# Side-chain replacements in a minibinder against Protein DOG1-like 2

The target is Protein DOG1-like 2 from Dioscorea cayennensis subsp. rotundata.

Target sequence: MPALQLGSVWLQQQRLLKDDLNTARTTSNSNIMRDAVSRAMVRYEAYFRARAETVRADPVRFYCEPWVTPLERGTHWIAGWRPSAVIHLLYSESGIRFQAQLEDLLLGIHSGDLGDLSPRQLGRVDEVQRRTIAEEGEIEDELRELQVGLGDLFPVTDADLVEKIRKMEEIIRRADGLRMRTLKDVVDILEPAQAVDILVAAADLEIGMREIGMCWERSR

Starting binder sequence: MSEEERRRRNAVIRELRQFRDDMAGRDPDHPMVPVLDEAIDVLSDESLSPEEQDRRLGEILDRMEEVLEEHPEDYGLISYAKAVLELMR

In silico complex, binder last:
């Protein structure tokens, strides 16, 4: 199945974009880091495009996410990570760095990293979170209506089932659209070094969750 | 108070004013605006004893947390401003 290859290919792409971002980070050059961020976002766009093709082929199987571990699936939202989790990751990674460097910031020593977000940037991130959470609720309402309505299929007609599966595809596509939009909006708020930091943290989280999930499966 | 402590206090006031101005620019009636104004006033009031200042700052931090609970949509701004103020305790 293309879906099974998609999962393994994406994990490899996460390693590659992380290495590219880390290399750019060592230069301390904003233009080099901006270019690496741009390349990482192209990889994300390609990934979501490949997901769209895969979900169209088999929405039901795609929703089950057979390419991730049970631990990952159990912590996921609709066919993948929750879009607002990007914002939570940002707050967590930024907050740790902010606390560690707050004394320096008060002395006018600015790291320029993810712990050095301005009030304006924080306000814009808060706005993205508000919009993301609101749209998550709308998508969840659509999924709930679909799930409740499955009970009304019996006796089932082929046309009724086809329509419900088409709706499931639309819901998953909308969830992916929100994932990509949320990530892009966050990256657009950040300075290059800050964007590198969040994208590396996101890659570390996905790679780490896969590794933990694999370990969990082996120890059962 | 030492010169270093005065510089630190003044830096905290400067940072709190940036948070206050950003919040007020988006919503002049936001409940966090008067809380930040009071924090700046308390830090600026050289007539307060250290004990009275600390008591007042604790009350202000409690009010910041109450605003955050009522306005979770402003988590980033409020939580970071709160962390800046906590340096003075």
């Amino acid at each position: 199945m293309p879906a099974l290859q998609l999962g393994s290919v994406w994990l490899q792409q996460q390693r590659l974009l992380k290495d590219d971002l880390n290399t750019a980070r060592t230069t301390s050059n904003s233009n080099i880091m901006r270019d690496a961020v741009s390349r990482a976002m192209v990889r994300y766009e390609a990934y979501f495009r490949a997901r769209a093709e895969t979900v169209r082929a088999d929405p039901v199987r795609f929703y089950c996410e057979p390419w991730v571990t049970p631990l990952e699936r159990g912590t996921h939202w609709i066919a993948g990570w929750r879009p607002s989790a990007v914002i939570h990751l940002l707050y967590s990674e930024s907050g740790i760095r902010f606390q560690a460097q707050l004394e320096d910031l008060l002395l006018g020593i600015h790291s320029g990293d993810l712990g050095d977000l301005s009030p304006r940037q924080l306000g814009r991130v808060d706005e993205v979170q508000r919009r993301t959470i609101a749209e998550e609720g709308e998508i969840e309402d659509e999924l709930r209506e679909l799930q409740v309505g499955l009970g009304d299929l019996f006796p089932v007609t082929d046309a009724d089932l086809v329509e419900k599966i088409r709706k499931m595809e639309e819901i998953i596509r909308r969830a992916d659209g929100l994932r990509m939009r949320t990530l892009k909006d966050v990256v657009d708020i950040l300075e290059p070094a800050q964007a590198v930091d969040i994208l590396v943290a996101a890659a570390d989280l996905e790679i780490g969750m896969r590794e933990i999930g694999m370990c969990w499966e082996r120890s059962r | 108070m030492s010169e270093e402590e005065r510089r630190r206090r003044n830096a905290v006031i400067r940072e709190l004013r940036q948070f206050r101005d950003d919040m007020a620019g988006r919503d002049p009636d936001h409940p966090m605006v008067p809380v930040l104004d009071e924090a700046i006033d308390v830090l600026s009031d050289e007539s307060l004893s250290p004990e009275e200042q600390d008591r007042r700052l604790g009350e202000i931090l409690d009010r910041m947390e109450e605003v955050l609970e009522e306005h979770p949509e402003d988590y980033g701004l409020i939580s970071y401003a709160k962390a800046v103020l906590e340096l003075m305790r």

All structures and binding changes described here are computational predictions, and none has been checked by experiment.

## Variant 1

Replacing binder Arg14 with Gln, Phe19 with Ile and Leu77 with Met sharply lowers predicted affinity. In the parent sequence, Phe19 and Leu77 both rest against target Pro119 and Leu122, while Arg14 only grazes target Leu106. The variant cannot be placed reliably on the target. Disruption of the shared nonpolar patch is plausible, but the three effects are not separated here.

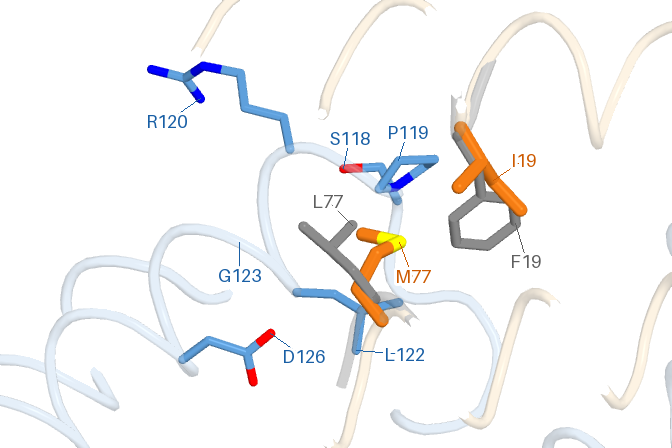
Leu77 to Met and Phe19 to Ile, overlaid on the parent pose, with old side chains gray, new ones orange and target residues, including Pro119 and Leu122, blue. Only one of the repeated predictions is pictured each time, with dashes for its possible hydrogen bonds; only those that persist from model to model count as bonds in the text.

## Variant 2

Together, binder Arg26 to Lys, Tyr80 to Gln and Ala83 to Leu are predicted to be neutral, and are not kept. Gln80 retains contact with target Phe98 and Leu122 but loses the tyrosine's hydrogen bonds to target Ser94 and Gly95. Leu83 meets Phe98 as the alanine does, and position 26 stays marginal. Binder Val84 gains contact with Phe98 while binder Phe19 loses Leu122, so gains and losses may cancel.

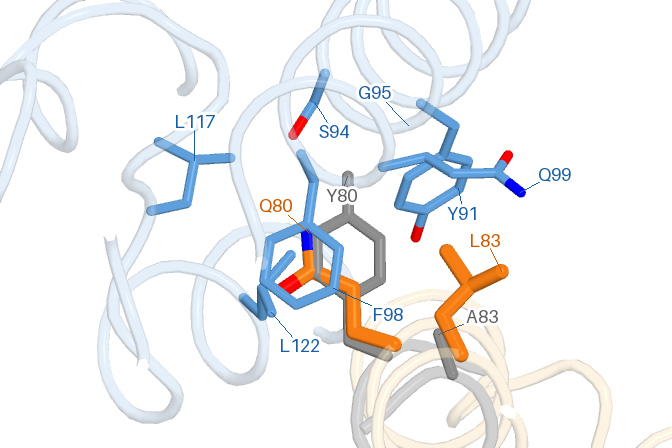
Tyr80 to Gln and Ala83 to Leu near target Ser94, Phe98 and Leu122.

## Variant 3

With binder Arg26 to Lys alone, predicted binding is greatly reduced. The arginine only brushes target Gly123, and the lysine variant yields no dependable complex. The contacts do not explain this loss, particularly as variant 2 tolerates the same replacement.

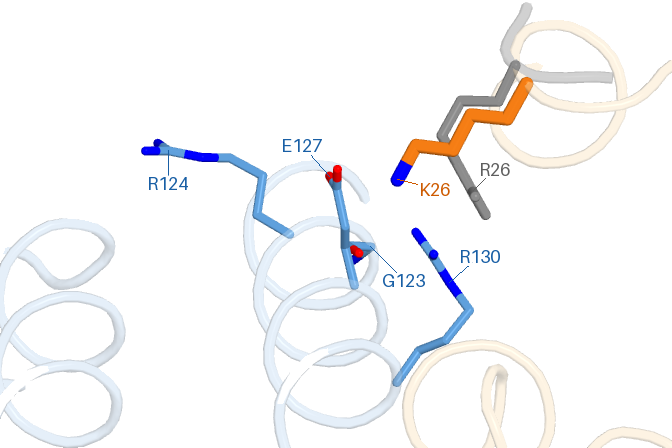
Arg26 to Lys near target Gly123 and Glu127.

## Variant 4

Binder Phe19 to Ile is predicted to be strongly deleterious. The parent's ring lies against target Pro119 and Leu122, whereas the variant has no well-defined binding position. Isoleucine is also hydrophobic, so the site probably depends on the ring's reach or flat shape. This replacement could by itself account for variant 1.

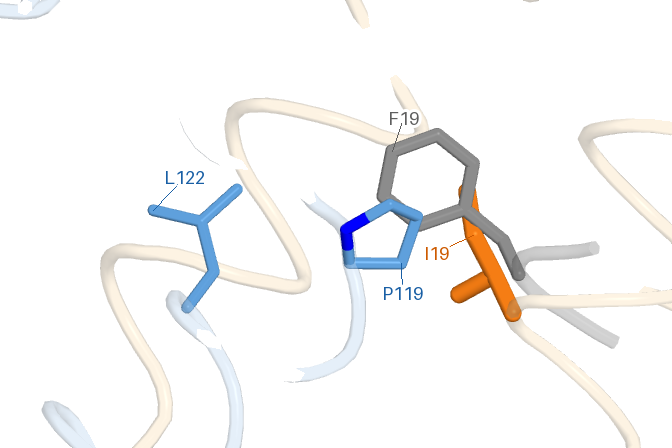
Phe19 to Ile beside target Pro119 and Leu122.

## Variant 5

Changing binder Val12 to Leu is expected to reduce affinity. Both side chains contact target Leu106, but binder Phe19 loses target Leu122 in the variant. The larger leucine may shift the first helix, although variant 2 loses the same contact without a net penalty.

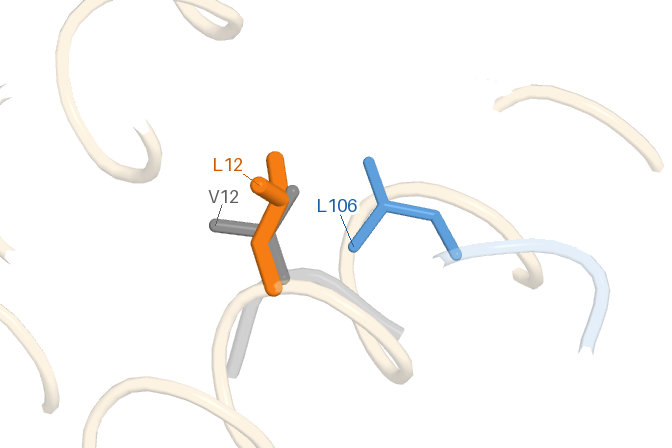
Val12 to Leu beside target Leu106.

## Variant 6

Binder Gln18 to Leu with Phe19 to Leu is predicted to destabilize the complex severely. Gln18 has little contact with target Pro119 in the parent, and the variant's contacts cannot be assigned with confidence. The result fits a need for the ring at position 19, though Leu18 may also contribute.

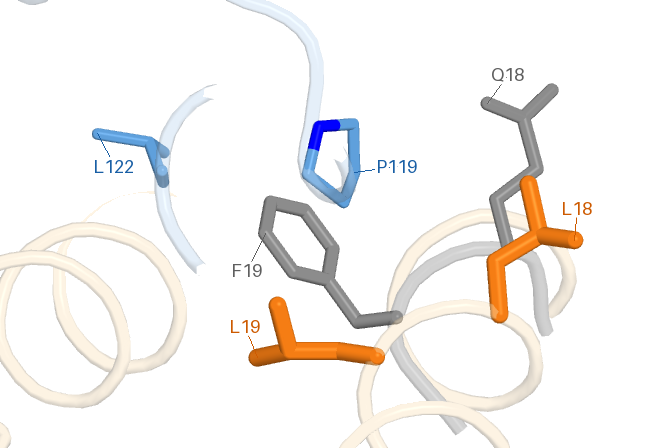
Gln18 to Leu and Phe19 to Leu near target Pro119 and Leu122.

## Variant 7

When binder Gln18 changes to Trp, predicted affinity falls steeply. The glutamine sits at the fringe of target Pro119, and no reliable arrangement emerges with tryptophan. The bulky indole may fit this edge poorly, but the contacts establish no cause.

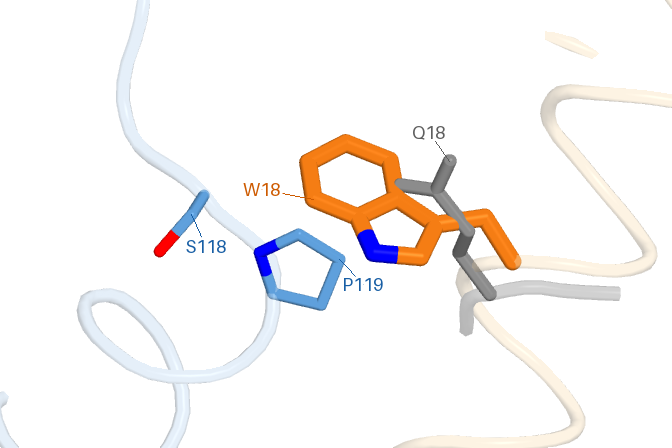
Gln18 to Trp near target Ser118 and Pro119.

## Variant 8

Binder Asp74 to Met and Ala83 to Asn are jointly predicted to be deleterious. The first removes a negative charge near target Asp126, while the second puts a polar amide where alanine meets target Phe98. The cost of burying that amide may outweigh any relief of repulsion, but the modelled complex is too uncertain to show this.

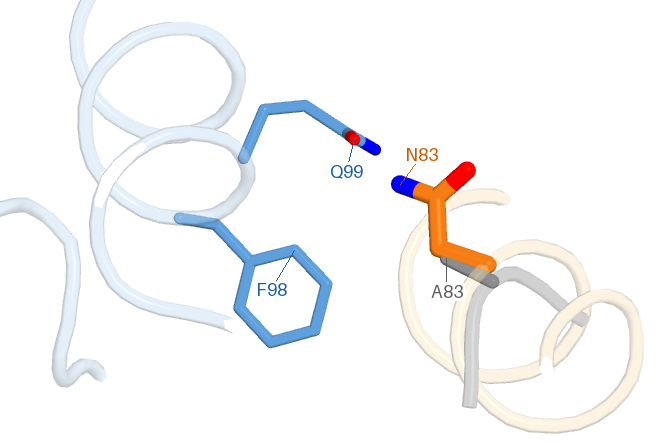
Ala83 to Asn near target Phe98 and Gln99.

## Variant 9

With binder Tyr80 to Phe and Leu87 to Phe, predicted affinity rises markedly, and this variant becomes the parent sequence. Phe80 gives up the hydrogen bonds to target Ser94 and the Gly95 backbone, and instead nestles against both residues while retaining target Phe98 and Leu122. Phe87 keeps the leucine's contacts with target Leu102 and Leu106 and also reaches target Glu103.

Elsewhere, binder Val84 gains contact with Phe98, and binder Arg8 loses its salt bridge to Glu103. Broader nonpolar packing along the binder's fourth helix appears to outweigh the lost polar bonds, although neither replacement can be credited alone.

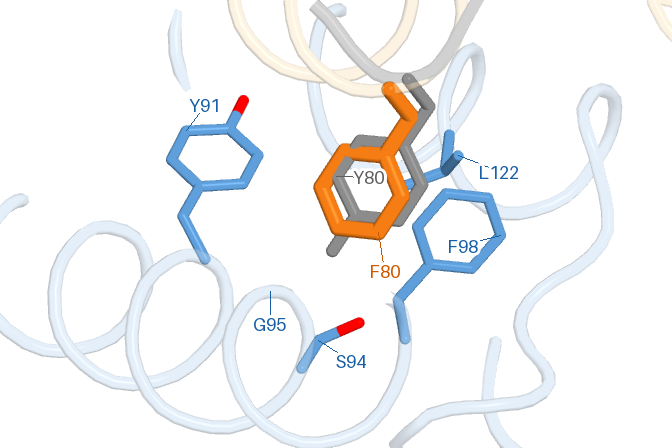
Tyr80 to Phe among target Ser94, Gly95, Phe98 and Leu122.

## Variant 10

Binder Tyr75 to Phe with Phe80 to Ser is expected to reduce affinity greatly. In the parent, Tyr75 leans on target Tyr91 and Phe80 spans target Ser94, Gly95, Phe98 and Leu122. The variant gives no trustworthy complex. Serine is probably too small to fill the ring's space, and the change at position 75 may add to the loss.

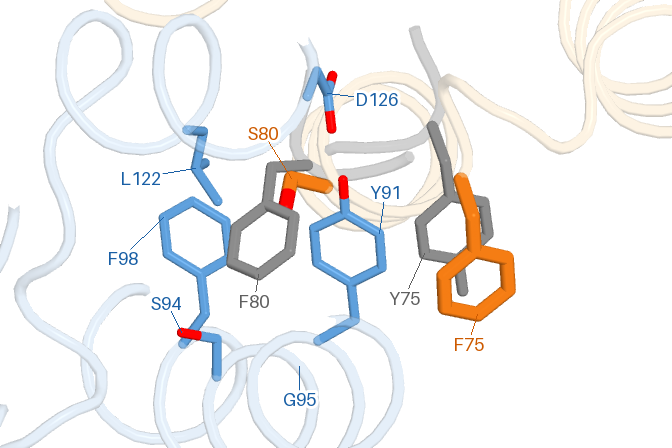
Tyr75 to Phe and Phe80 to Ser near target Tyr91, Phe98 and Leu122.

## Variant 11

Replacing binder Tyr75 with Met is predicted to destabilize the complex substantially. Methionine still touches target Tyr91, so no lost contact accounts for the result. A flexible chain may be a poor substitute for a rigid phenol ring against this aromatic partner.

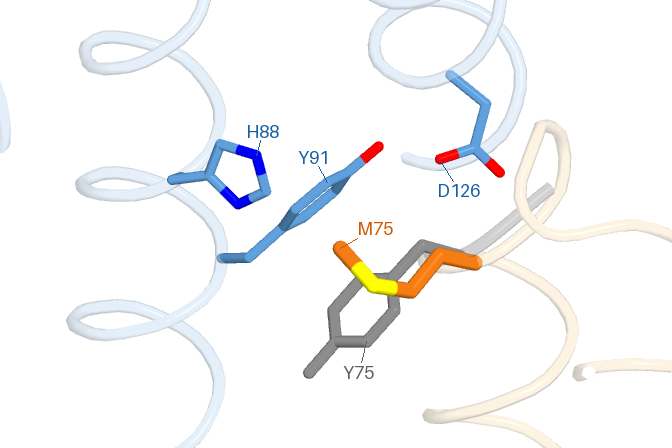
Tyr75 to Met near target His88, Tyr91 and Asp126.

## Variant 12

For binder Arg26 to His with Tyr75 to Phe, predicted binding is much reduced. In the current parent, Arg26 forms a salt bridge with target Glu127, hydrogen-bonds to the backbone of target Arg120 and contacts target Gly123. The shorter, largely uncharged histidine only skims Glu127 and target Arg130.

Phe75 still meets target Tyr91, and binder Asp74 gains a salt bridge to Arg130. The lost arginine interactions are a likely cause, but a role for the Tyr75 hydroxyl cannot be excluded.

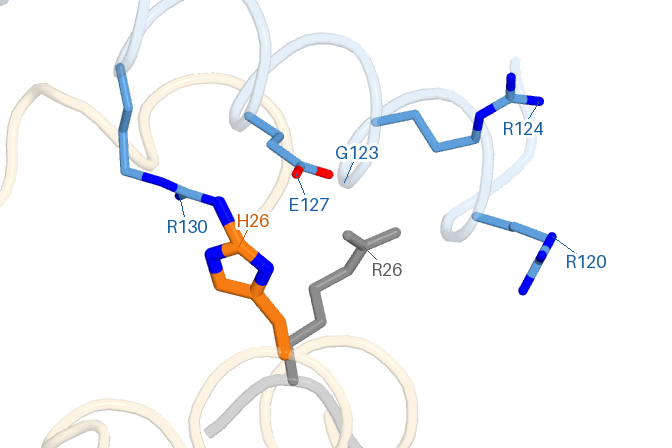
Arg26 to His near target Arg120, Glu127 and Arg130.

## Variant 13

Binder Glu15 to Thr leaves predicted binding essentially unchanged, and the parent sequence stands. Both residues lie against target Leu106, which suggests that this contact needs neither the charge nor the length of glutamate.

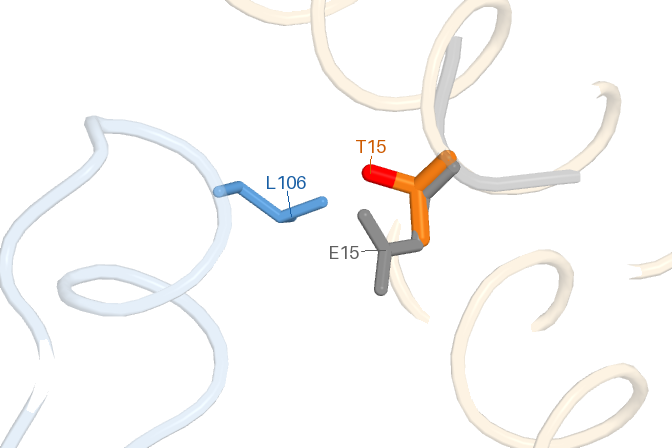
Glu15 to Thr beside target Leu106.

## Variant 14

Binder Leu77 to Asp with Phe87 to Leu is predicted to be highly deleterious. The binder adopts a different pose, with Asp77 faintly touching target Tyr63 and Arg73, and Leu87 grazing target Leu150. In the parent, Leu77 covers target Pro119, Leu122 and Gly123, and its backbone hydrogen-bonds to target Asp126. A carboxylate there would probably be both buried and repelled by Asp126. The second replacement also undoes part of variant 9.

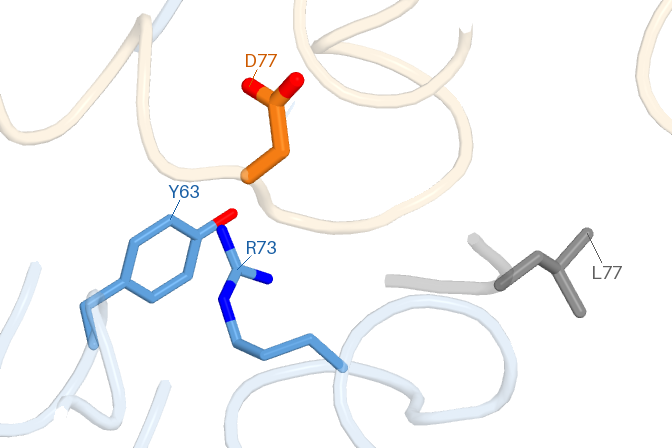
Leu77 to Asp near target Tyr63 and Arg73, with the parent binder overlaid on the new pose.

## Variant 15

Binder Asp22 to Gln is expected to enhance affinity, and is carried into the parent sequence. Gln22 keeps the contact with target Pro119 and extends to target Arg120, while binder Gln18 now settles against Pro119. The longer, neutral side chain seems to cover this edge more fully.

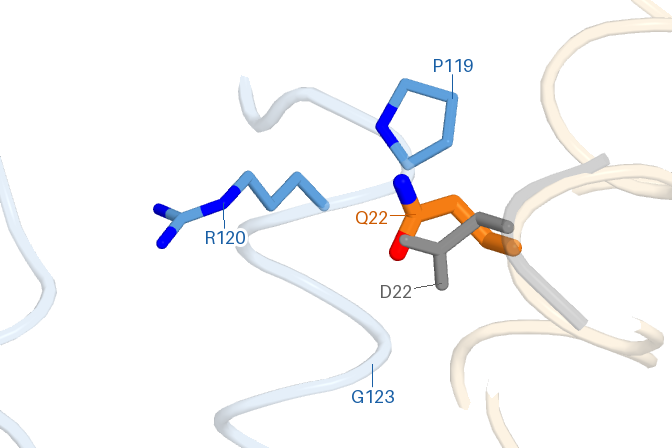
Asp22 to Gln near target Pro119, Arg120 and Gly123.

## Variant 16

With binder Val12 to Phe and Phe80 to Tyr, predicted affinity falls. Phe12 contacts target Leu106 as valine does, and Tyr80 restores the hydrogen bonds to target Ser94 and Gly95. Those bonds may not repay the cost of stripping water from the hydroxyl. Extra bulk at position 12, already unfavorable in variant 5, could equally be responsible.

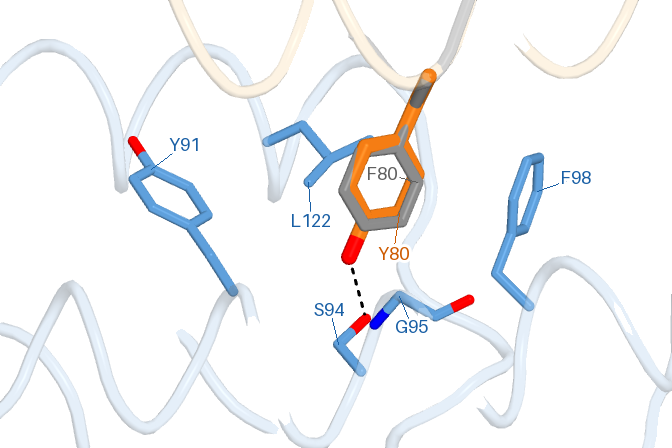
Phe80 to Tyr among target Ser94, Gly95, Phe98 and Leu122.

## Variant 17

Binder Gln18 to Glu, Asp74 to Asn and Val84 to Thr together are predicted to stabilize the complex, and all three are kept. Glu18 maintains the contact with target Pro119. Asn74 removes a like charge beside target Asp126, which it only just touches. Thr84 has looser contact with target Phe98 than valine does, and grazes target Leu102. Relief of repulsion is a plausible explanation, although no variant isolates it.

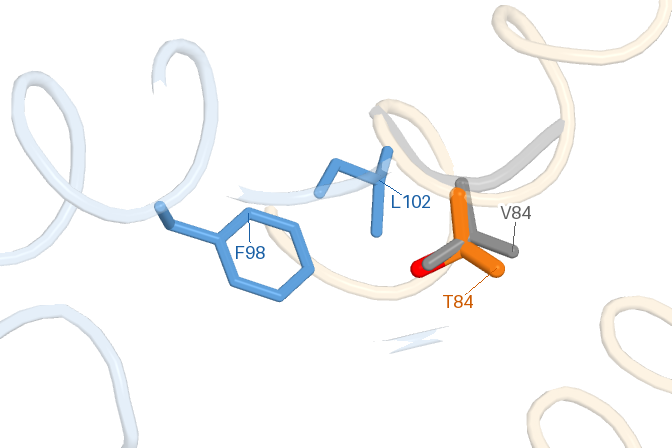
Val84 to Thr near target Phe98 and Leu102.

## Final design and target preferences

Variant 17 is the best design overall, with predicted binding greatly improved over the start. It carries Gln18 to Glu, Asp22 to Gln, Asp74 to Asn, Tyr80 to Phe, Val84 to Thr and Leu87 to Phe.

Final binder sequence: MSEEERRRRNAVIRELREFRDQMAGRDPDHPMVPVLDEAIDVLSDESLSPEEQDRRLGEILDRMEEVLEEHPENYGLISFAKATLEFMR

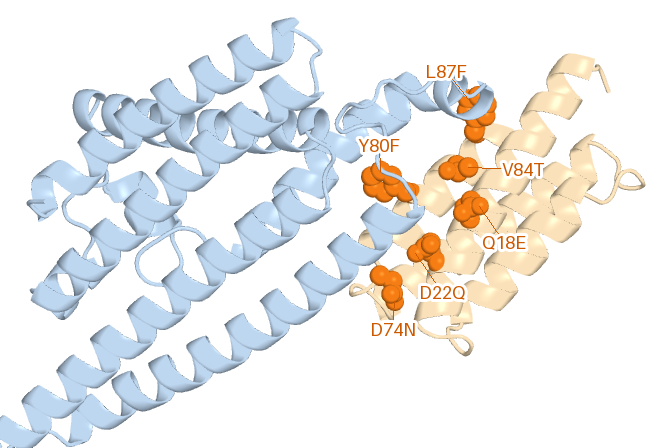
The final complex, with the target pale blue, the binder pale orange and side chains that differ from the start as orange spheres.

The predictions favor a largely nonpolar face built from the binder's first and fourth helices. Binder Phe19 and Leu77 cover target Pro119 and Leu122, while binder Phe80 and Phe87, favored as a pair, cover the target helix from Ser94 to Leu106. Tyrosine is preferred at binder position 75 against target Tyr91, and compact valine at position 12 against target Leu106.

Around this core, the favored binder has glutamine at position 22, arginine at 26 and a neutral residue at 74, beside the backbone hydrogen bonds from Gly76 and Leu77 to target Asp126. The predictions argue against aliphatic substitutes at binder positions 19 and 75, larger residues at 12 and tryptophan at 18. Aspartate at 77, serine at 80 and asparagine at 83 also look unfavorable, though each appears only alongside another replacement.